The target was the phage head-tail joining protein from Bacillales.

Target sequence: MATPWSDVVYLISLVEGQDNEGFPSIVESEPKQVFANKKSVRSQEYYMAKQAGVELSLMFEVRSIDYNGEEQLIYNELSHDVERTYEKGEFIEVVCKRRSDDHGN

Starting minibinder sequence: NPLIDRALRGYARTIQRIVIRIVREFAAMNATEGGADRFIRNIKRVTGVSERDLRRVLALTRAELAQ

The two are predicted to dock like this:
Amino acid sequence: MATPWSDVVYLISLVEGQDNEGFPSIVESEPKQVFANKKSVRSQEYYMAKQAGVELSLMFEVRSIDYNGEEQLIYNELSHDVERTYEKGEFIEVVCKRRSDDHGN
Amino acid sequence: NPLIDRALRGYARTIQRIVIRIVREFAAMNATEGGADRFIRNIKRVTGVSERDLRRVLALTRAELAQ
């Protein structure tokens, strides 16, 4: 087993704001560094999606006190969108997918 | 508006809420088509919501505001 809580993710909230021309926009918050446990994808659902060419989801266990519903995270310098979360008491499992314009939907 | 909710089905609840709110604010401005293209592009980039879904939400929102 890897060292617990040794993975670093940066949590990012999406907030309402304006662009440089004053139009309404959604902007990214300042990233919040948290420690997490990267977990294996165990669902057969994810394996079947992989065979269909869908990008794999990543799963992180984060402490509930560190997670405030952020919509995005950065892991290994790559942006990911949070798809689902599962609360497990003091921990939340965060399922995310790498953001890509050309590697799937 | 149930049509708007349906257009955003499948996206995270937090994404749905912020998109609905920001699109309503933009729709109230009556911006030009070029402004709408830029708005859609920026929101797609940040939220990951498809251009098709964003344009559908915008059109439905404009129709609602016109009533």

All structures and binding outcomes described here were predicted by computation, and none was measured in an experiment.

## Design 1: I22L

Swapping I22 for leucine in the binder's second helix greatly improved predicted binding. Isoleucine had touched target E16, P24, S25 and I26, whereas leucine rested on I26 alone. Elsewhere, a few contacts were lost, but the backbone of binder G10 gained a hydrogen bond to that of target G53, and the backbone of binder R13 gained one to target E83. Leucine's different branching may have let the whole binder settle more favorably. This design became the incumbent, the best so far.

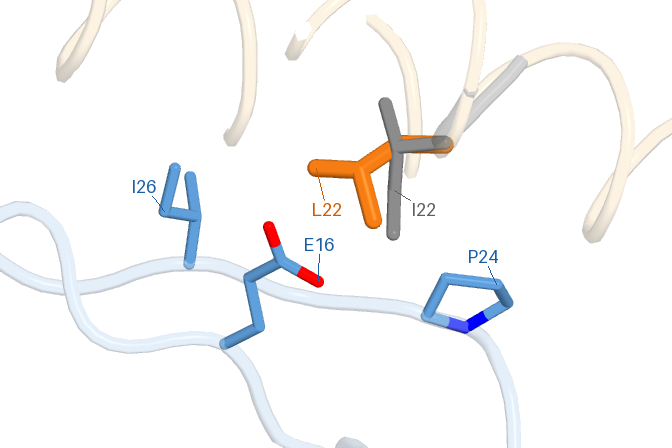
I22L near target E16, P24 and I26, with the old binder laid onto the new pose, the old side chain in gray, the new one in orange and target residues in blue. These views use one predicted model apiece and draw its polar contacts as dashes; the description keeps to bonds found in a majority of the models.

## Design 2: L22R

L22R was predicted to be severely damaging. Arginine kept leucine's contact with target I26, reached E16 and P24, and hydrogen-bonded to the target backbone at G17 and S25. However, the bonds that binder G10 and R13 had just gained disappeared. The cost of partly burying a long, charged side chain probably outweighed its added contacts.

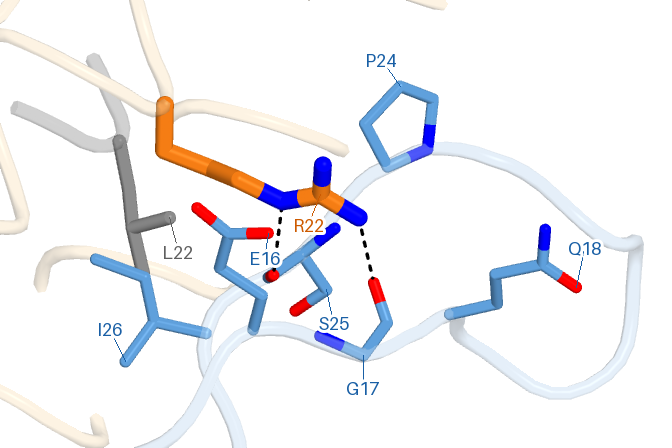
L22R among target E16, G17, Q18, P24, S25 and I26.

## Design 3: T14Y

T14Y gave a far poorer predicted binder than the incumbent. In helix 2, threonine had sat against target V82 and hydrogen-bonded to its backbone. Tyrosine instead met target L14, E71 and D81, bonding to the last two, while the binder's backbone bonds to target G53 and E83 were lost. The ring was probably too bulky for a site so close to the target strand.

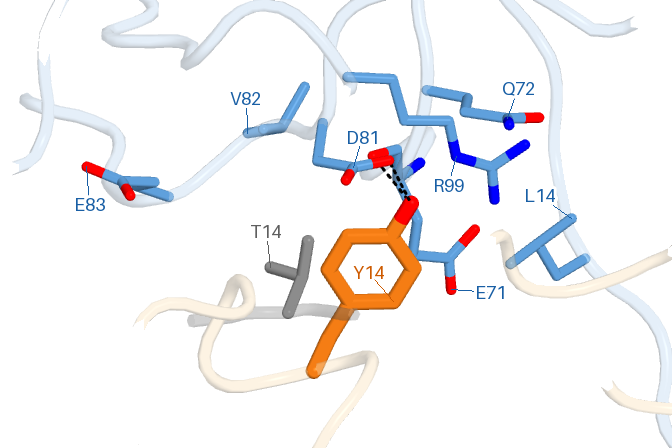
T14Y with nearby target residues, including L14, E71, D81 and V82.

## Design 4: R45W

The predicted effect of R45W was strongly negative. R45, in the binder's third helix, had no stable target partner in the incumbent, yet the tryptophan variant could not be placed reliably on the target. The contacts did not explain this result.

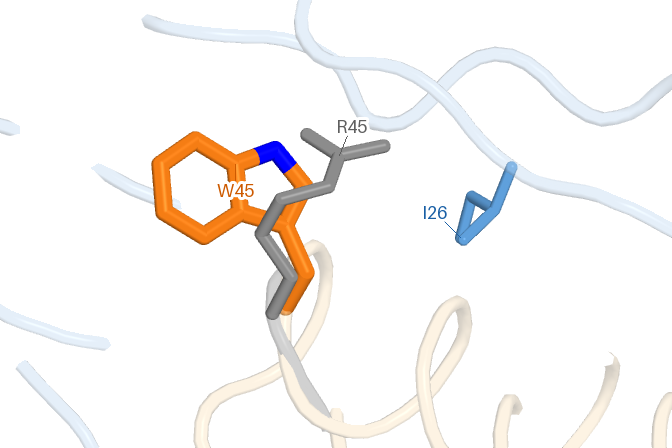
R45W near target I26, with the variant laid onto the incumbent's pose.

## Design 5: A31W

A31W was computed to be highly unfavorable. Alanine, in the loop between binder helices 2 and 3, had lain against target F23, and with tryptophan the binding arrangement became uncertain. Aromatic rings often pair well, but a space that suited a methyl group may have had no room for so large a side chain.

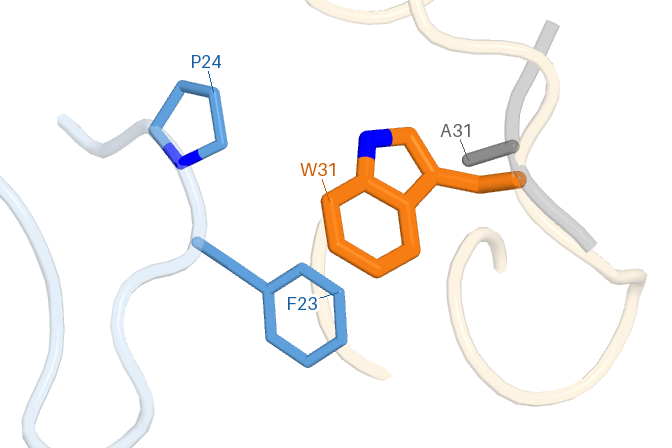
A31W beside target F23 and P24.

## Design 6: G10R

Predicted binding was sharply reduced by G10R. This binder loop glycine had used its backbone to hydrogen-bond with target G53 and K97, and the arginine variant yielded no dependable model of the complex. Glycine allows close approaches and unusual backbone angles, either of which the loop may have needed.

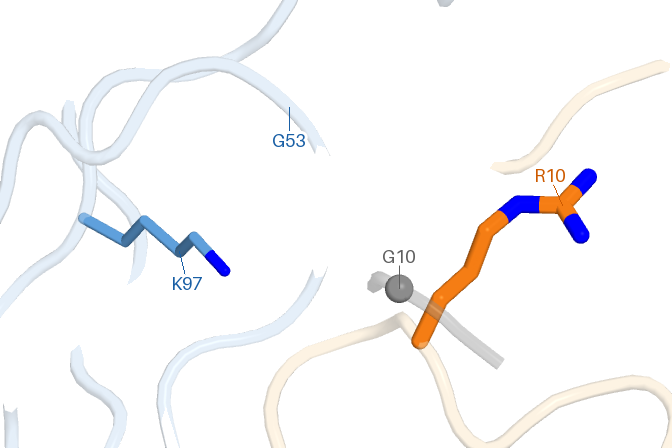
G10R with target G53 and K97.

## Design 7: E25V

The E25V swap was predicted to be very damaging. Glutamate had only grazed target P24, but with valine the binder's placement was left in doubt. So slight a contact explained little. One possibility is that valine, a poorer helix former, unsettled binder helix 2.

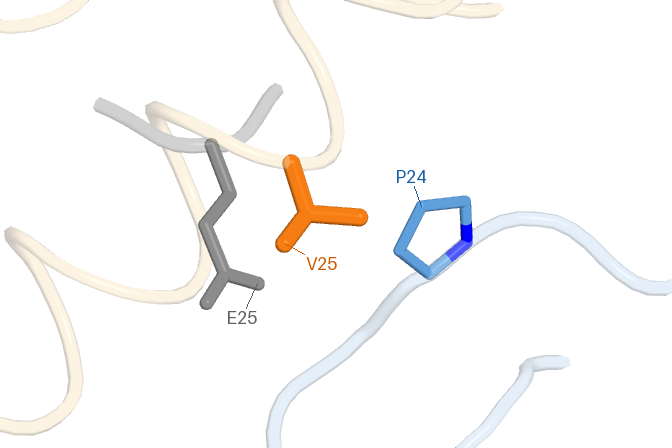
E25V next to target P24.

## Design 8: L22Q

L22Q reduced predicted binding. Glutamine still touched target I26, added E16 and, like arginine, bonded to the target backbone at G17 and S25. The binder shifted, and its G10 lost the bonds to target G53 and K97. Both polar replacements and the nonpolar isoleucine trailed leucine, suggesting that shape mattered here as well as hydrophobicity.

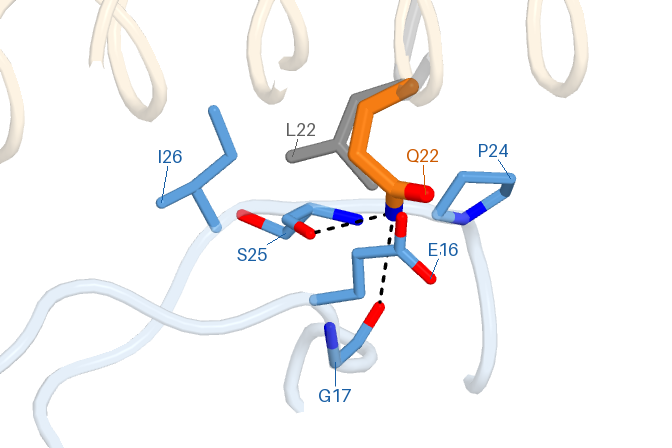
L22Q near target E16, G17, P24, S25 and I26, with the old binder laid onto the new pose.

## Design 9: Y11L

With Y11L, the design was a much poorer predicted binder. Tyrosine had leaned on target H103 from the loop before helix 2, whereas leucine found no lasting partner. The binder moved, losing both hydrogen bonds from its G10 and the contact between its A12 and target D81. The aromatic ring may have helped hold this loop in place.

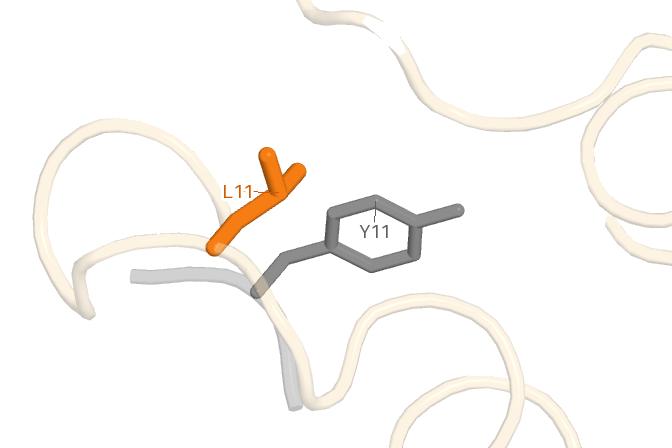
Y11L, with the old binder laid onto the new pose and no target residue close enough to draw.

## Design 10: F26G

F26G had a large negative predicted effect. From binder helix 2, phenylalanine had nestled against target F23 and P24, and without its side chain no well-defined complex emerged. Aromatic rings fit well against both phenylalanine and proline, so the swap probably removed a hydrophobic anchor. Glycine may also have loosened the helix.

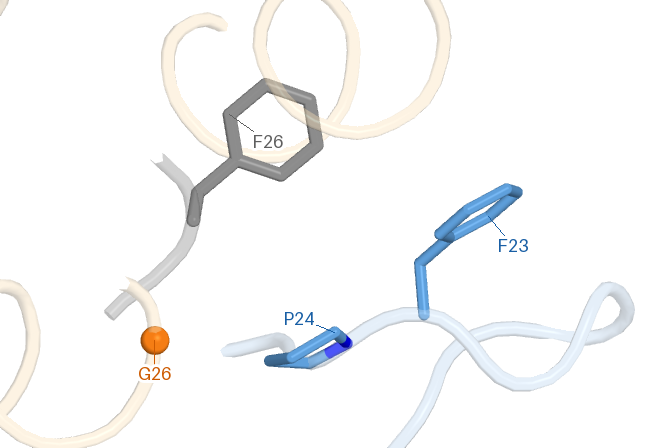
F26G opposite target F23 and P24.

## Design 11: F26V

F26V was computed to be strongly unfavorable too, again leaving the binder without a trustworthy position. Valine is hydrophobic, but it is short and presumably could not cover target F23 and P24. Together, the two swaps suggested that this position needed the size and flat face of the ring.

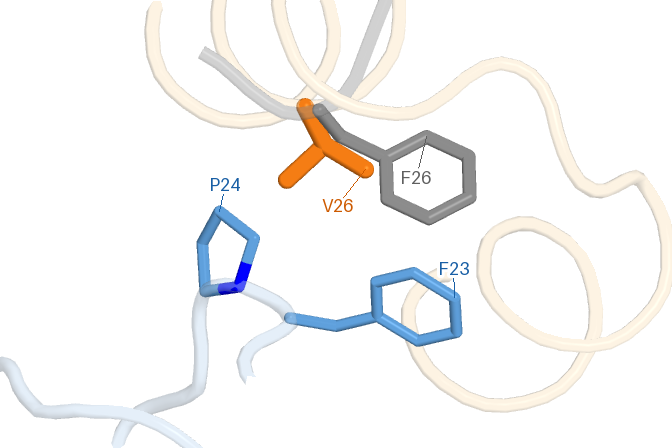
F26V near target F23 and P24, with the variant laid onto the incumbent's pose.

## Design 12: T14V

The predicted effect of T14V was negative. Valine resembles threonine in shape but lacks its hydroxyl. It touched target E71 instead of V82, and the binder's hydrogen bonds to the target backbone at V82 and G53 were lost. Taken with T14Y, this pointed to a need for a hydroxyl on a small side chain.

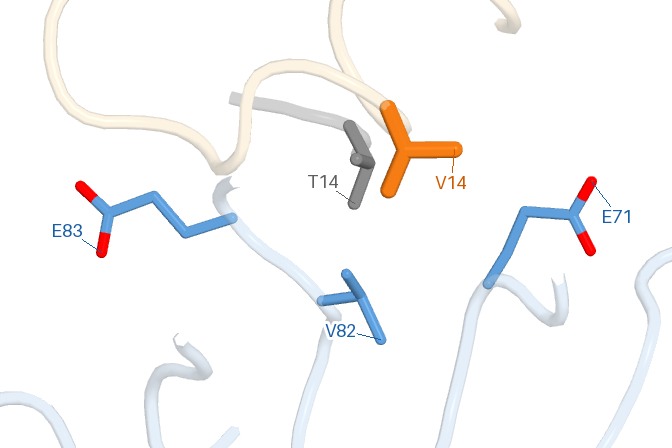
T14V with target E71, V82 and E83.

## Design 13: V46I

V46I greatly reduced predicted binding. In binder helix 3, valine had contacted target I26 while its backbone bonded to target Q72 and R99. Isoleucine kept I26 and R99 but lost Q72, and the distant bonds to target G53 and E83 also went. One extra methylene group may have been enough to disturb a tight fit.

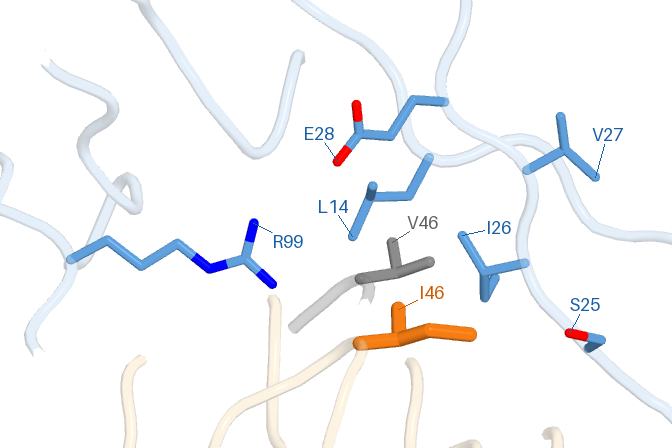
V46I with surrounding target residues, including L14, I26 and R99.

## Design 14: N30P

N30P was predicted to be advantageous. Asparagine had made no persistent target contact, and proline only brushed target F23. Elsewhere, binder R9 gained contacts with target Q51 and A52, and binder M29 with target G22, while binder G10 lost its bonds and binder A31 left target F23. The benefit was probably indirect, with proline restricting the loop between helices 2 and 3 to a useful shape. I22L+N30P became the incumbent.

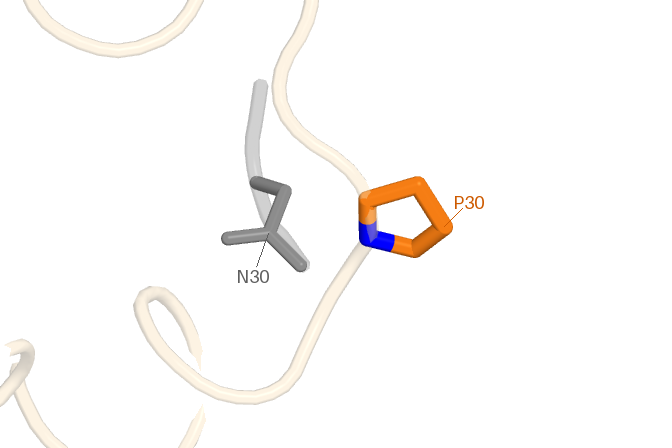
N30P, with no target residue near enough to be drawn.

## Design 15: G35H

Adding G35H produced a better predicted binder. Glycine, in binder helix 3, had scarcely reached target F23. Histidine lay against that ring and hydrogen-bonded to target E21, while binder A31 replaced binder T32 as a partner for F23. A flat ring with polar nitrogens plausibly suited these neighboring aromatic and acidic residues. I22L+N30P+G35H became the incumbent.

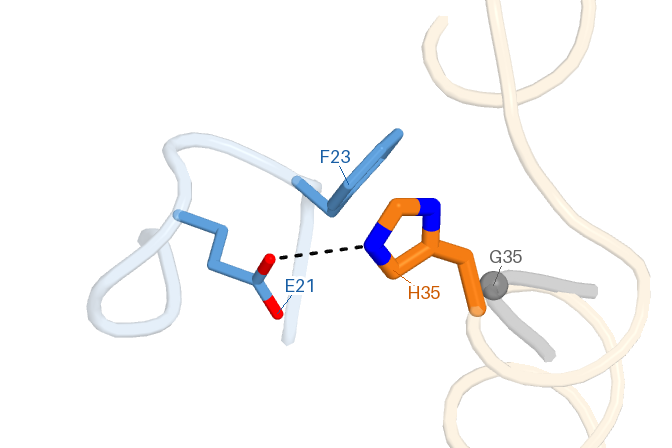
G35H beside target E21 and F23.

## Design 16: Y11K

Y11K was computed to be unfavorable. In the incumbent, tyrosine had lightly touched target V54, E83 and H103, whereas lysine only skimmed target S100. Binder R13 lost its backbone bond to target E83, and binder T14 no longer pressed against target E71 and V82. As with Y11L, the tyrosine seemed to matter for positioning its neighbors.

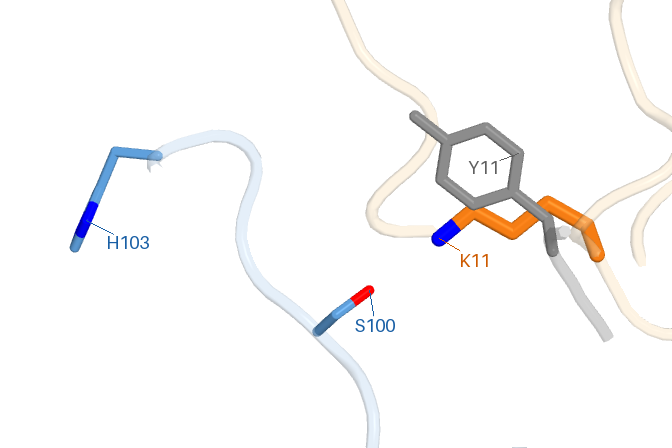
Y11K near target S100 and H103.

## The best design and what the target wanted

The best design overall was I22L+N30P+G35H, a far better predicted binder than the start, with a confidently modelled interface.

Final sequence: NPLIDRALRGYARTIQRIVIRLVREFAAMPATEGHADRFIRNIKRVTGVSERDLRRVLALTRAELAQ

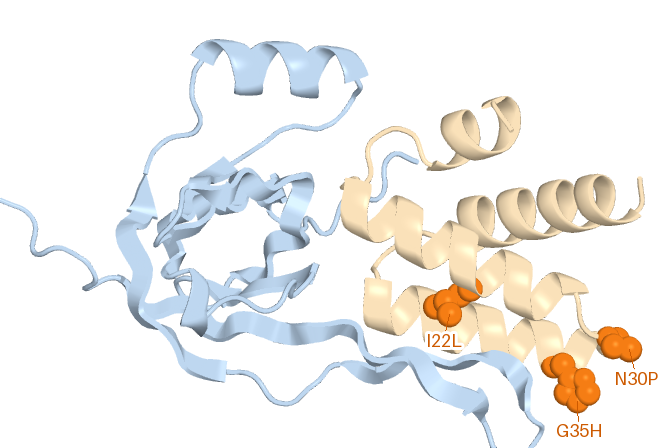
The whole final complex, with the target in pale blue, the binder in pale orange and side chains that differ from the start as orange spheres.

The predictions favored closely fitted nonpolar side chains over target L14, F23, P24 and I26. Binder L22, I43 and V46 gathered around target I26, binder I18 met target L14, and binder F26, M29, A31 and F39 covered target F23 and P24. Among the residues tried, the preferred ones were leucine at 22, an aromatic ring at 26, a small side chain at 31 and valine at 46.

Around this patch, the favored design made polar contacts. The small, hydroxyl-bearing binder T14 bonded to the backbone of target V82, and binder H35 to target E21. Binder R21 and R38 formed salt bridges with target E16 and E21, respectively, though neither arginine was varied. In the binder's loops, the predictions preferred glycine at 10, tyrosine at 11 and proline at 30.

The predictions argued against extra bulk at binder positions 10, 14, 31 and 46, against shrinking F26, and against polar residues at 22, even when they added hydrogen bonds. They also favored keeping binder E25 and R45, whose replacement was costly despite little or no target contact.